Client: The target is dodecin from Clostridia: MDIEKHLIITGTSETSWKDAITKTITEASKTIDYISGIKILEQRAKIDGNKISEYFVDLDLTFLIDLNRKDDK

The starting nanobody is: QLQLVESGGGLVQAGGSMRLSCAASGSISDYTMGWHRQAPGKQRELVAAISDGVLIYDDSVKGRFTISRDNTKNTVYLQMNSLKVEDTAVYYCARIPSIRRLENNYWGQGTQVTVSS

The two are predicted to dock like this:
Amino acid sequence: MDIEKHLIITGTSETSWKDAITKTITEASKTIDYISGIKILEQRAKIDGNKISEYFVDLDLTFLIDLNRKDDK
Amino acid sequence: QLQLVESGGGLVQAGGSMRLSCAASGSISDYTMGWHRQAPGKQRELVAAISDGVLIYDDSVKGRFTISRDNTKNTVYLQMNSLKVEDTAVYYCARIPSIRRLENNYWGQGTQVTVSS
């Protein structure tokens, strides 16, 4: 039986909001197994010299916990 | 052996602010570092974590708490604003190999945060 857990995750990119999302999921996957979904909560940008210098995303990240699964070994 | 030493806890009134620090005995830049808390009679729970370019928060603290780090000082910080009585707990600094498996964490000794009404 899988149970959903949620964490709020903020990530950043100098390239785009899509890149910020992708990099954030990749980095989170190093410590969070079984990521099953995201919800985009907010997209933000820092402006410097009339240009976007940094893109930010806030995500509601969903991952699964299987109470019946053996996950040691 | 990695050592983590928390400081900055104490007594604060609801609505107040407090900053916790965690000094590590070695480099932290390549690891996920974070804070957990444990209230009396409750399980230890994740509050916030930081890795390269990523900040992670429990929903109950988002917008009120900010995690940060200074890799040159091997130090992790937790800025806590708009504190509530339910934030009362022992706060533990950790190096976190897995969010799901607390038994693999490297823990500090903890610092008490008490929020009074």

Consultant: All structures and changes in binding here are predicted, not measured.

Client: The first trial is S98E, in CDR3, where the binder's serine grazes target T31. Does it make the association less stable?

Consultant: Yes, the predicted association is less stable, so we keep the starting design. The variant has no reliable pose, which leaves the reason open.

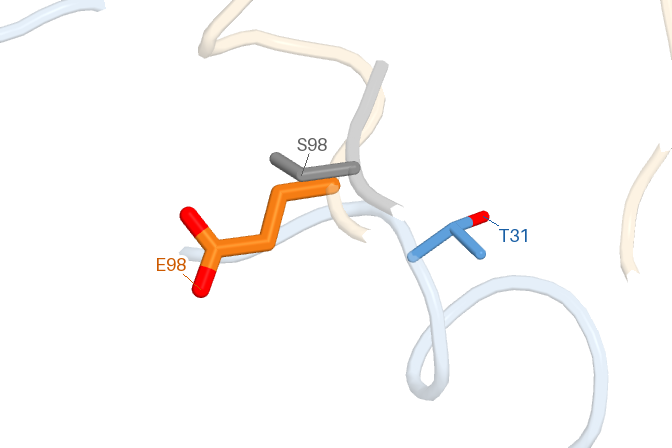
S98E near target T31, with the old side chain gray, the new one orange and target residues blue. Throughout, dashed lines are the polar contacts of just the one model drawn; some don't hold up in repeat predictions, and the text doesn't count them.

Client: In CDR2, G53 brushes target T10, G11 and T12, while I56 rests against target L7 and I9. What happens with G53E/I56F?

Consultant: Predicted binding gets much weaker, and the pair is dropped. No trustworthy pose emerges, and this trial cannot separate the edits.

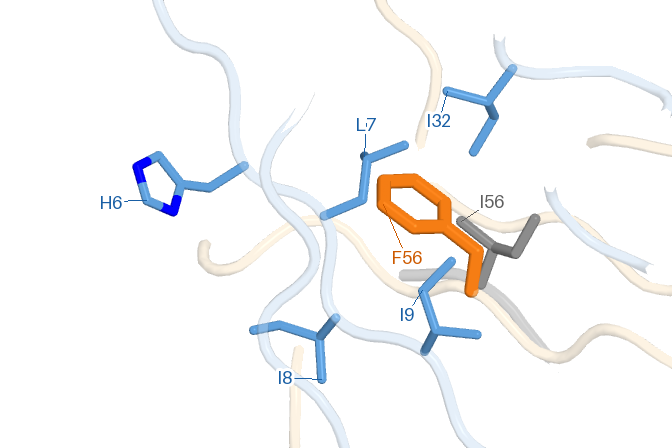
I56F, with the variant laid onto the earlier pose, beside target L7, I9 and I32.

Client: I only have budget for predicted improvements. Does I56F alone, at that same L7 and I9 contact, qualify?

Consultant: It qualifies; computed binding goes up, making this the running best. F56 keeps target I9 and reaches A28 and I32, so the ring probably fills hydrophobic space between strand and helix. Binder I99 picks up target L7, though binder R100 loses its salt bridge to target D33. This also implicates G53E in the previous loss.

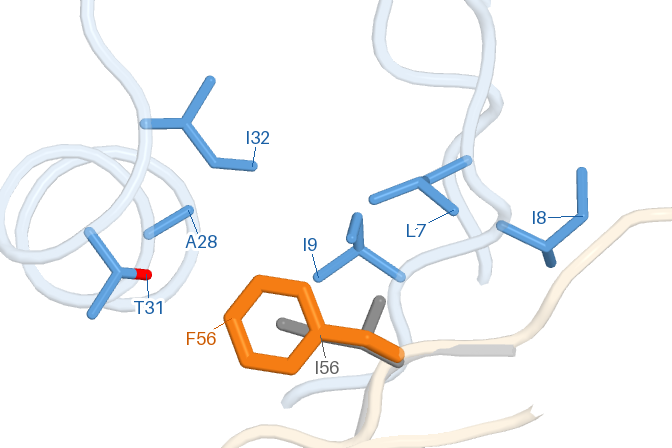
I56F among target L7, I9, A28 and I32.

Client: In CDR3, I96 skims target T31, and R101 sits near the like charge of target R69. Is binding worse or better with I96E/R101N?

Consultant: Far worse in the prediction, with no dependable pose, so neither stays. Any relief from repulsion may be outweighed by putting a charge at position 96, but neither edit is isolated.

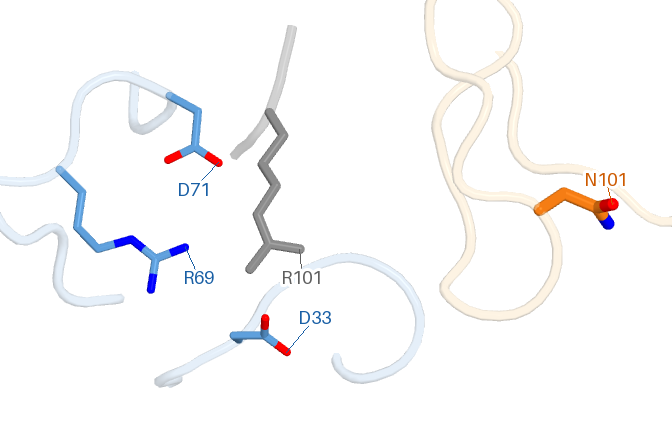
R101N, with the variant laid onto the earlier pose, near target D33, R69 and D71.

Client: Binder R100 lies against target D33, Y34 and F63, and now forms a salt bridge with D72. Briefly: R100Q and binding?

Consultant: It greatly improves predicted binding and joins I56F in the running best. Q100 contacts target I32, D33 and F63 and hydrogen-bonds to the D33 backbone. A shorter, neutral amide seems to suit this loop better than a long, charged side chain.

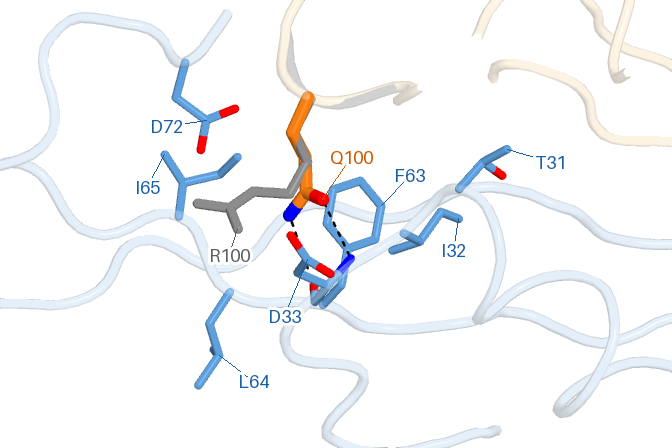
R100Q among target I32, D33, F63 and D72.

Client: Next door, I99 nestles against target L7, T31 and I32, with a backbone hydrogen bond to T31. Any binding penalty from I99Y?

Consultant: Yes, a large predicted penalty, so I99 stays. Tyrosine keeps those contacts, but the pose shifts, and binder T32, L46 and F56 lose target T31, L7 and A28, respectively. The ring is probably too bulky to fit without displacing the rest.

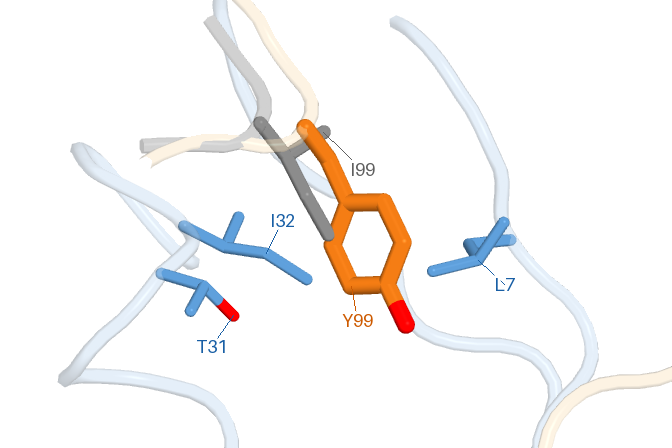
I99Y against target L7, T31 and I32.

Client: L102, in CDR3, leans on target K73. Does L102R make the association less stable?

Consultant: Yes, the modelled association is less stable, and we keep leucine. Arginine forms a salt bridge and a backbone hydrogen bond with target D72, and CDR2 gains some contacts. However, binder F56 loses target A28 and I32, and binder L46 loses target L7. That hydrophobic packing may be worth more than the new charge pair.

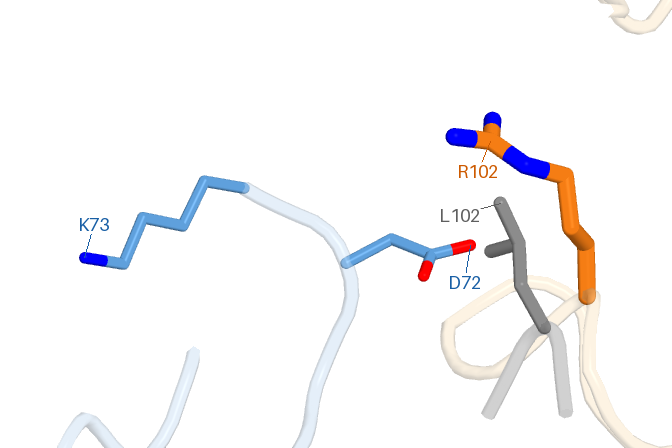
L102R beside target D72 and K73.

Client: Binder D58, in CDR2, only grazes target L7, as binder S98 does target T31. What happens with D58Y/S98H?

Consultant: Computed binding gets weaker, so neither is kept. Y58 remains peripheral, while H98 contacts target T31, I32 and D33, hydrogen-bonding to D33 and the T31 backbone. Those gains may be offset as binder T32 loses target T31 and binder D52 nears the like charge of target E27.

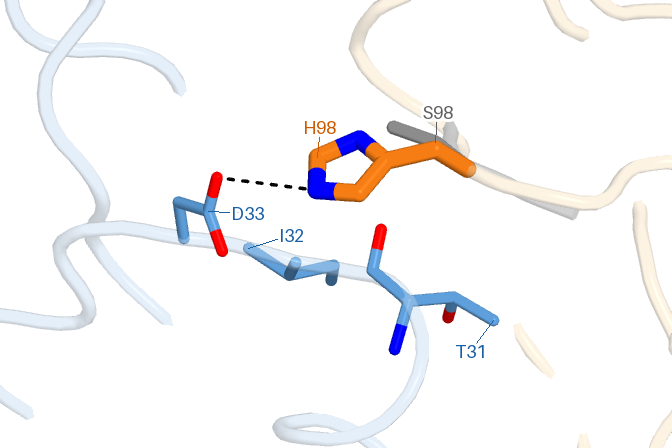
S98H beside target T31, I32 and D33.

Client: Binder F56 touches target I9, A28 and I32. Does reverting it with F56I qualify for my budget?

Consultant: It doesn't; predicted binding is about flat, and F56 stays. Isoleucine returns to target L7 and I9. The ring's advantage apparently depends on context and fades with Q100 present, though the contacts don't show why.

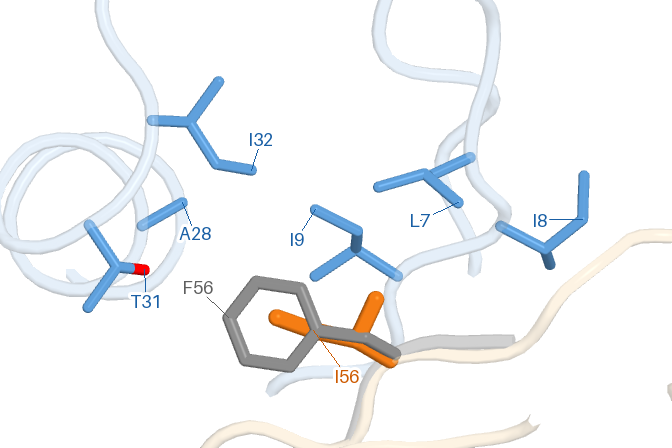
F56I among target L7, I9, A28 and I32.

Client: In CDR2, D52 makes a backbone hydrogen bond with target E27, and F56 still spans target I9, A28 and I32. Is binding worse or better with D52Y/F56V?

Consultant: Much worse, as predicted, and the running best stands. Without a credible pose, I can't apportion the loss between added bulk at 52 and reduced bulk at 56.

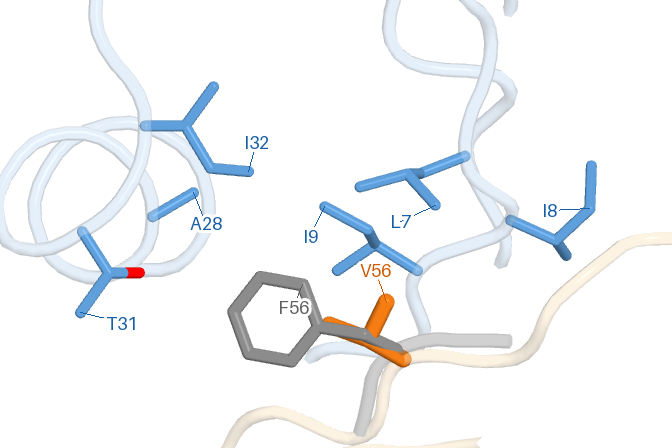
F56V near target L7, I9, A28 and I32.

Client: Binder Y57 pairs backbone to backbone with target I8, and binder L102 rests on target K73. Briefly: Y57D/L102I and binding?

Consultant: It severely impairs predicted binding, leaves no convincing pose and is set aside. Aspartate is a poor strand former and might disturb that pairing, but the two edits are confounded here.

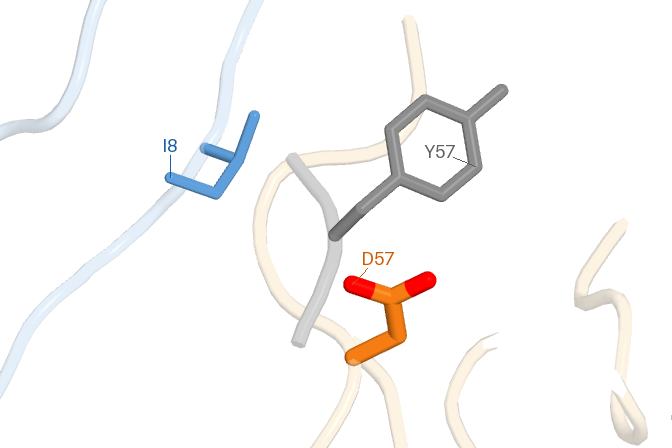
Y57D beside target I8.

Client: Binder G53 lightly touches target T10, G11 and T12, and P97, in CDR3, skims target K30 and T31. Any penalty from G53T/P97V?

Consultant: None; it's a predicted bonus, and both enter the running best. Neither new residue makes much contact. Binder I96 now settles on target T31 and binder I99 reaches target F63, although binder D52 loses its hydrogen bond and Q100 its contact with target I32. The effect may come through loop shape, and neither edit can take sole credit.

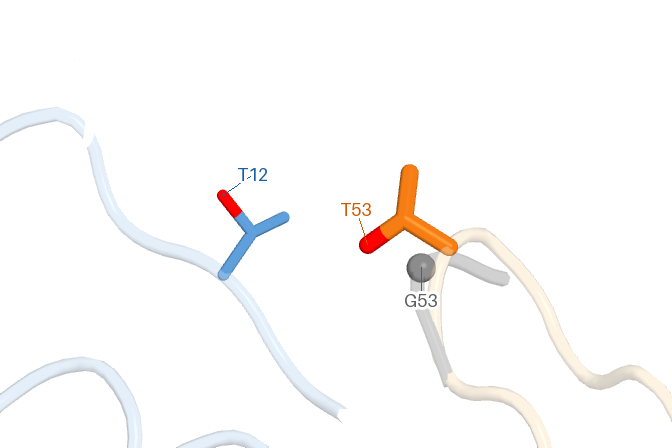
G53T beside target T12.

Client: Binder L102 now lies against target D72, with a backbone hydrogen bond to it. Does L102I alone make the association less stable?

Consultant: No, predicted stability is about the same, and leucine stays. I102 has no lasting target contact, while binder Q100 regains target I32. The leucine contact thus looks dispensable, which points to Y57D in the earlier pair, albeit on a different background.

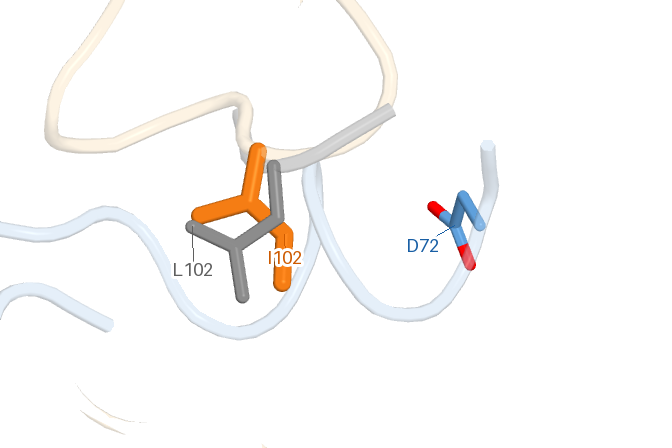
L102I near target D72.

Client: What happens if we go with F56V alone, replacing the ring that meets target I9, A28 and I32?

Consultant: Modelled binding gets far weaker, so F56 remains. Valine touches target L7 and I9, and binder I99 loses its packing against target T31. Isoleucine has the same partners as valine and is tolerated in an earlier design, so valine may simply fill too little space.

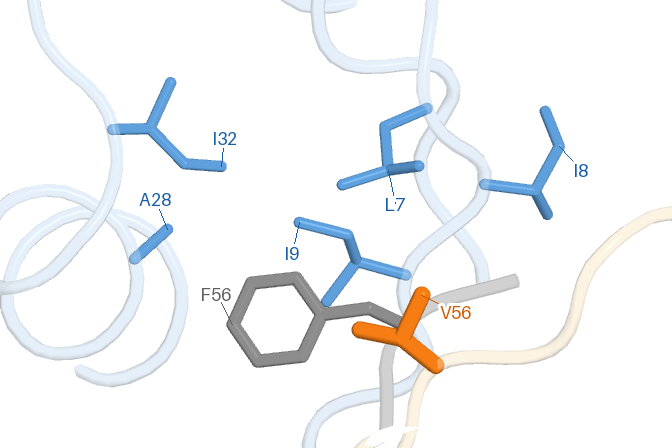
F56V among target L7, I9, A28 and I32.

Client: Binder D58 hardly reaches target L7. Does D58M earn a place in my budget?

Consultant: It doesn't; computed binding is essentially flat, and we keep aspartate. Methionine also just brushes L7, so its hydrophobic side chain probably finds little to cover.

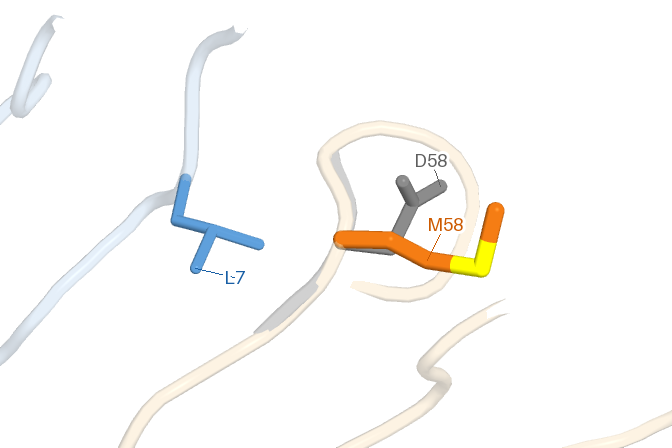
D58M near target L7.

Client: V54, in CDR2, sits against T24 and E27 on the target's helix. Is binding worse or better with V54H?

Consultant: Worse, by prediction, so valine stays. Histidine keeps both partners, adds target I9 and hydrogen-bonds to T24. But binder L55 loses its backbone bond with target T10, and binder F56 loses target I32. The larger side chain may pry the paired strands apart.

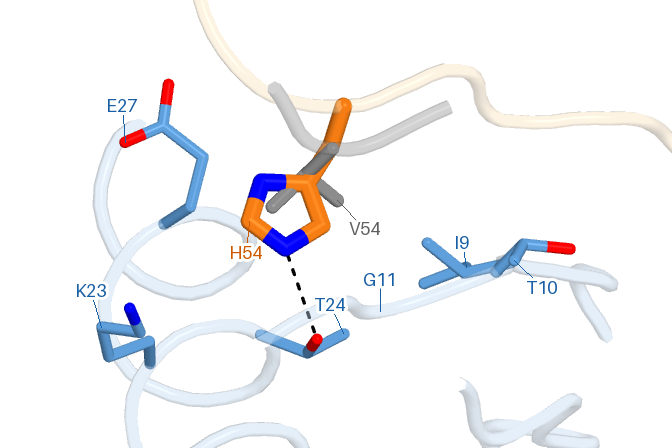
V54H among target I9, T10, T24 and E27.

Client: Binder I99 contacts target T31, I32 and F63, and keeps its backbone bond to T31. Any penalty from I99T?

Consultant: Yes, a heavy predicted one, and the edit is dropped. There is no reliable pose to inspect, but smaller, polar threonine probably covers this largely hydrophobic patch poorly. Together with I99Y, it suggests that both size and chemistry matter.

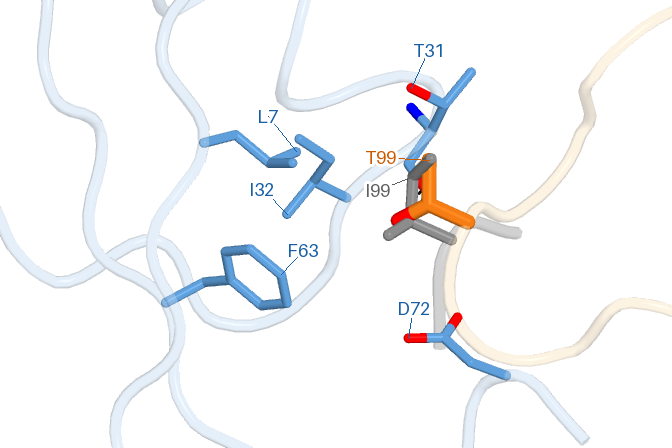
I99T near target T31, I32 and F63.

Client: Which design is best overall?

Consultant: The one carrying G53T/I56F/P97V/R100Q, which has a confidently modelled interface and far better predicted binding than the start: QLQLVESGGGLVQAGGSMRLSCAASGSISDYTMGWHRQAPGKQRELVAAISDTVLFYDDSVKGRFTISRDNTKNTVYLQMNSLKVEDTAVYYCARIVSIQRLENNYWGQGTQVTVSS

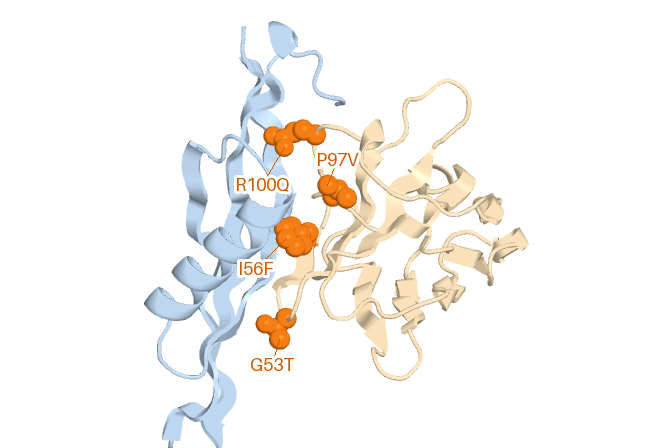
The final complex, with the target pale blue, the binder pale orange and side chains that differ from the start as orange spheres.

Client: So what does this target want from a binder?

Consultant: The predictions favor a CDR2 that pairs with the target's strand, through backbone bonds from binder L55 and Y57 to target T10 and I8. They prefer compact valine at binder position 54 and a sizeable hydrophobic residue at 56: phenylalanine reaches target I9, A28 and I32, though isoleucine matches it in one background. In CDR3, they favor isoleucine at 99 against target T31, I32 and F63, and neutral glutamine at 100 bonding to the target's backbone at D33. Binder T53 and V97 help when introduced together, while D58M and L102I change little.

They argue against shrinking 56 to valine, making 99 bulky or polar, and, less certainly, adding acidic residues at 53, 57, 96 or 98. Be wary, too, of a new hydrogen bond or salt bridge that costs existing packing or strand pairing.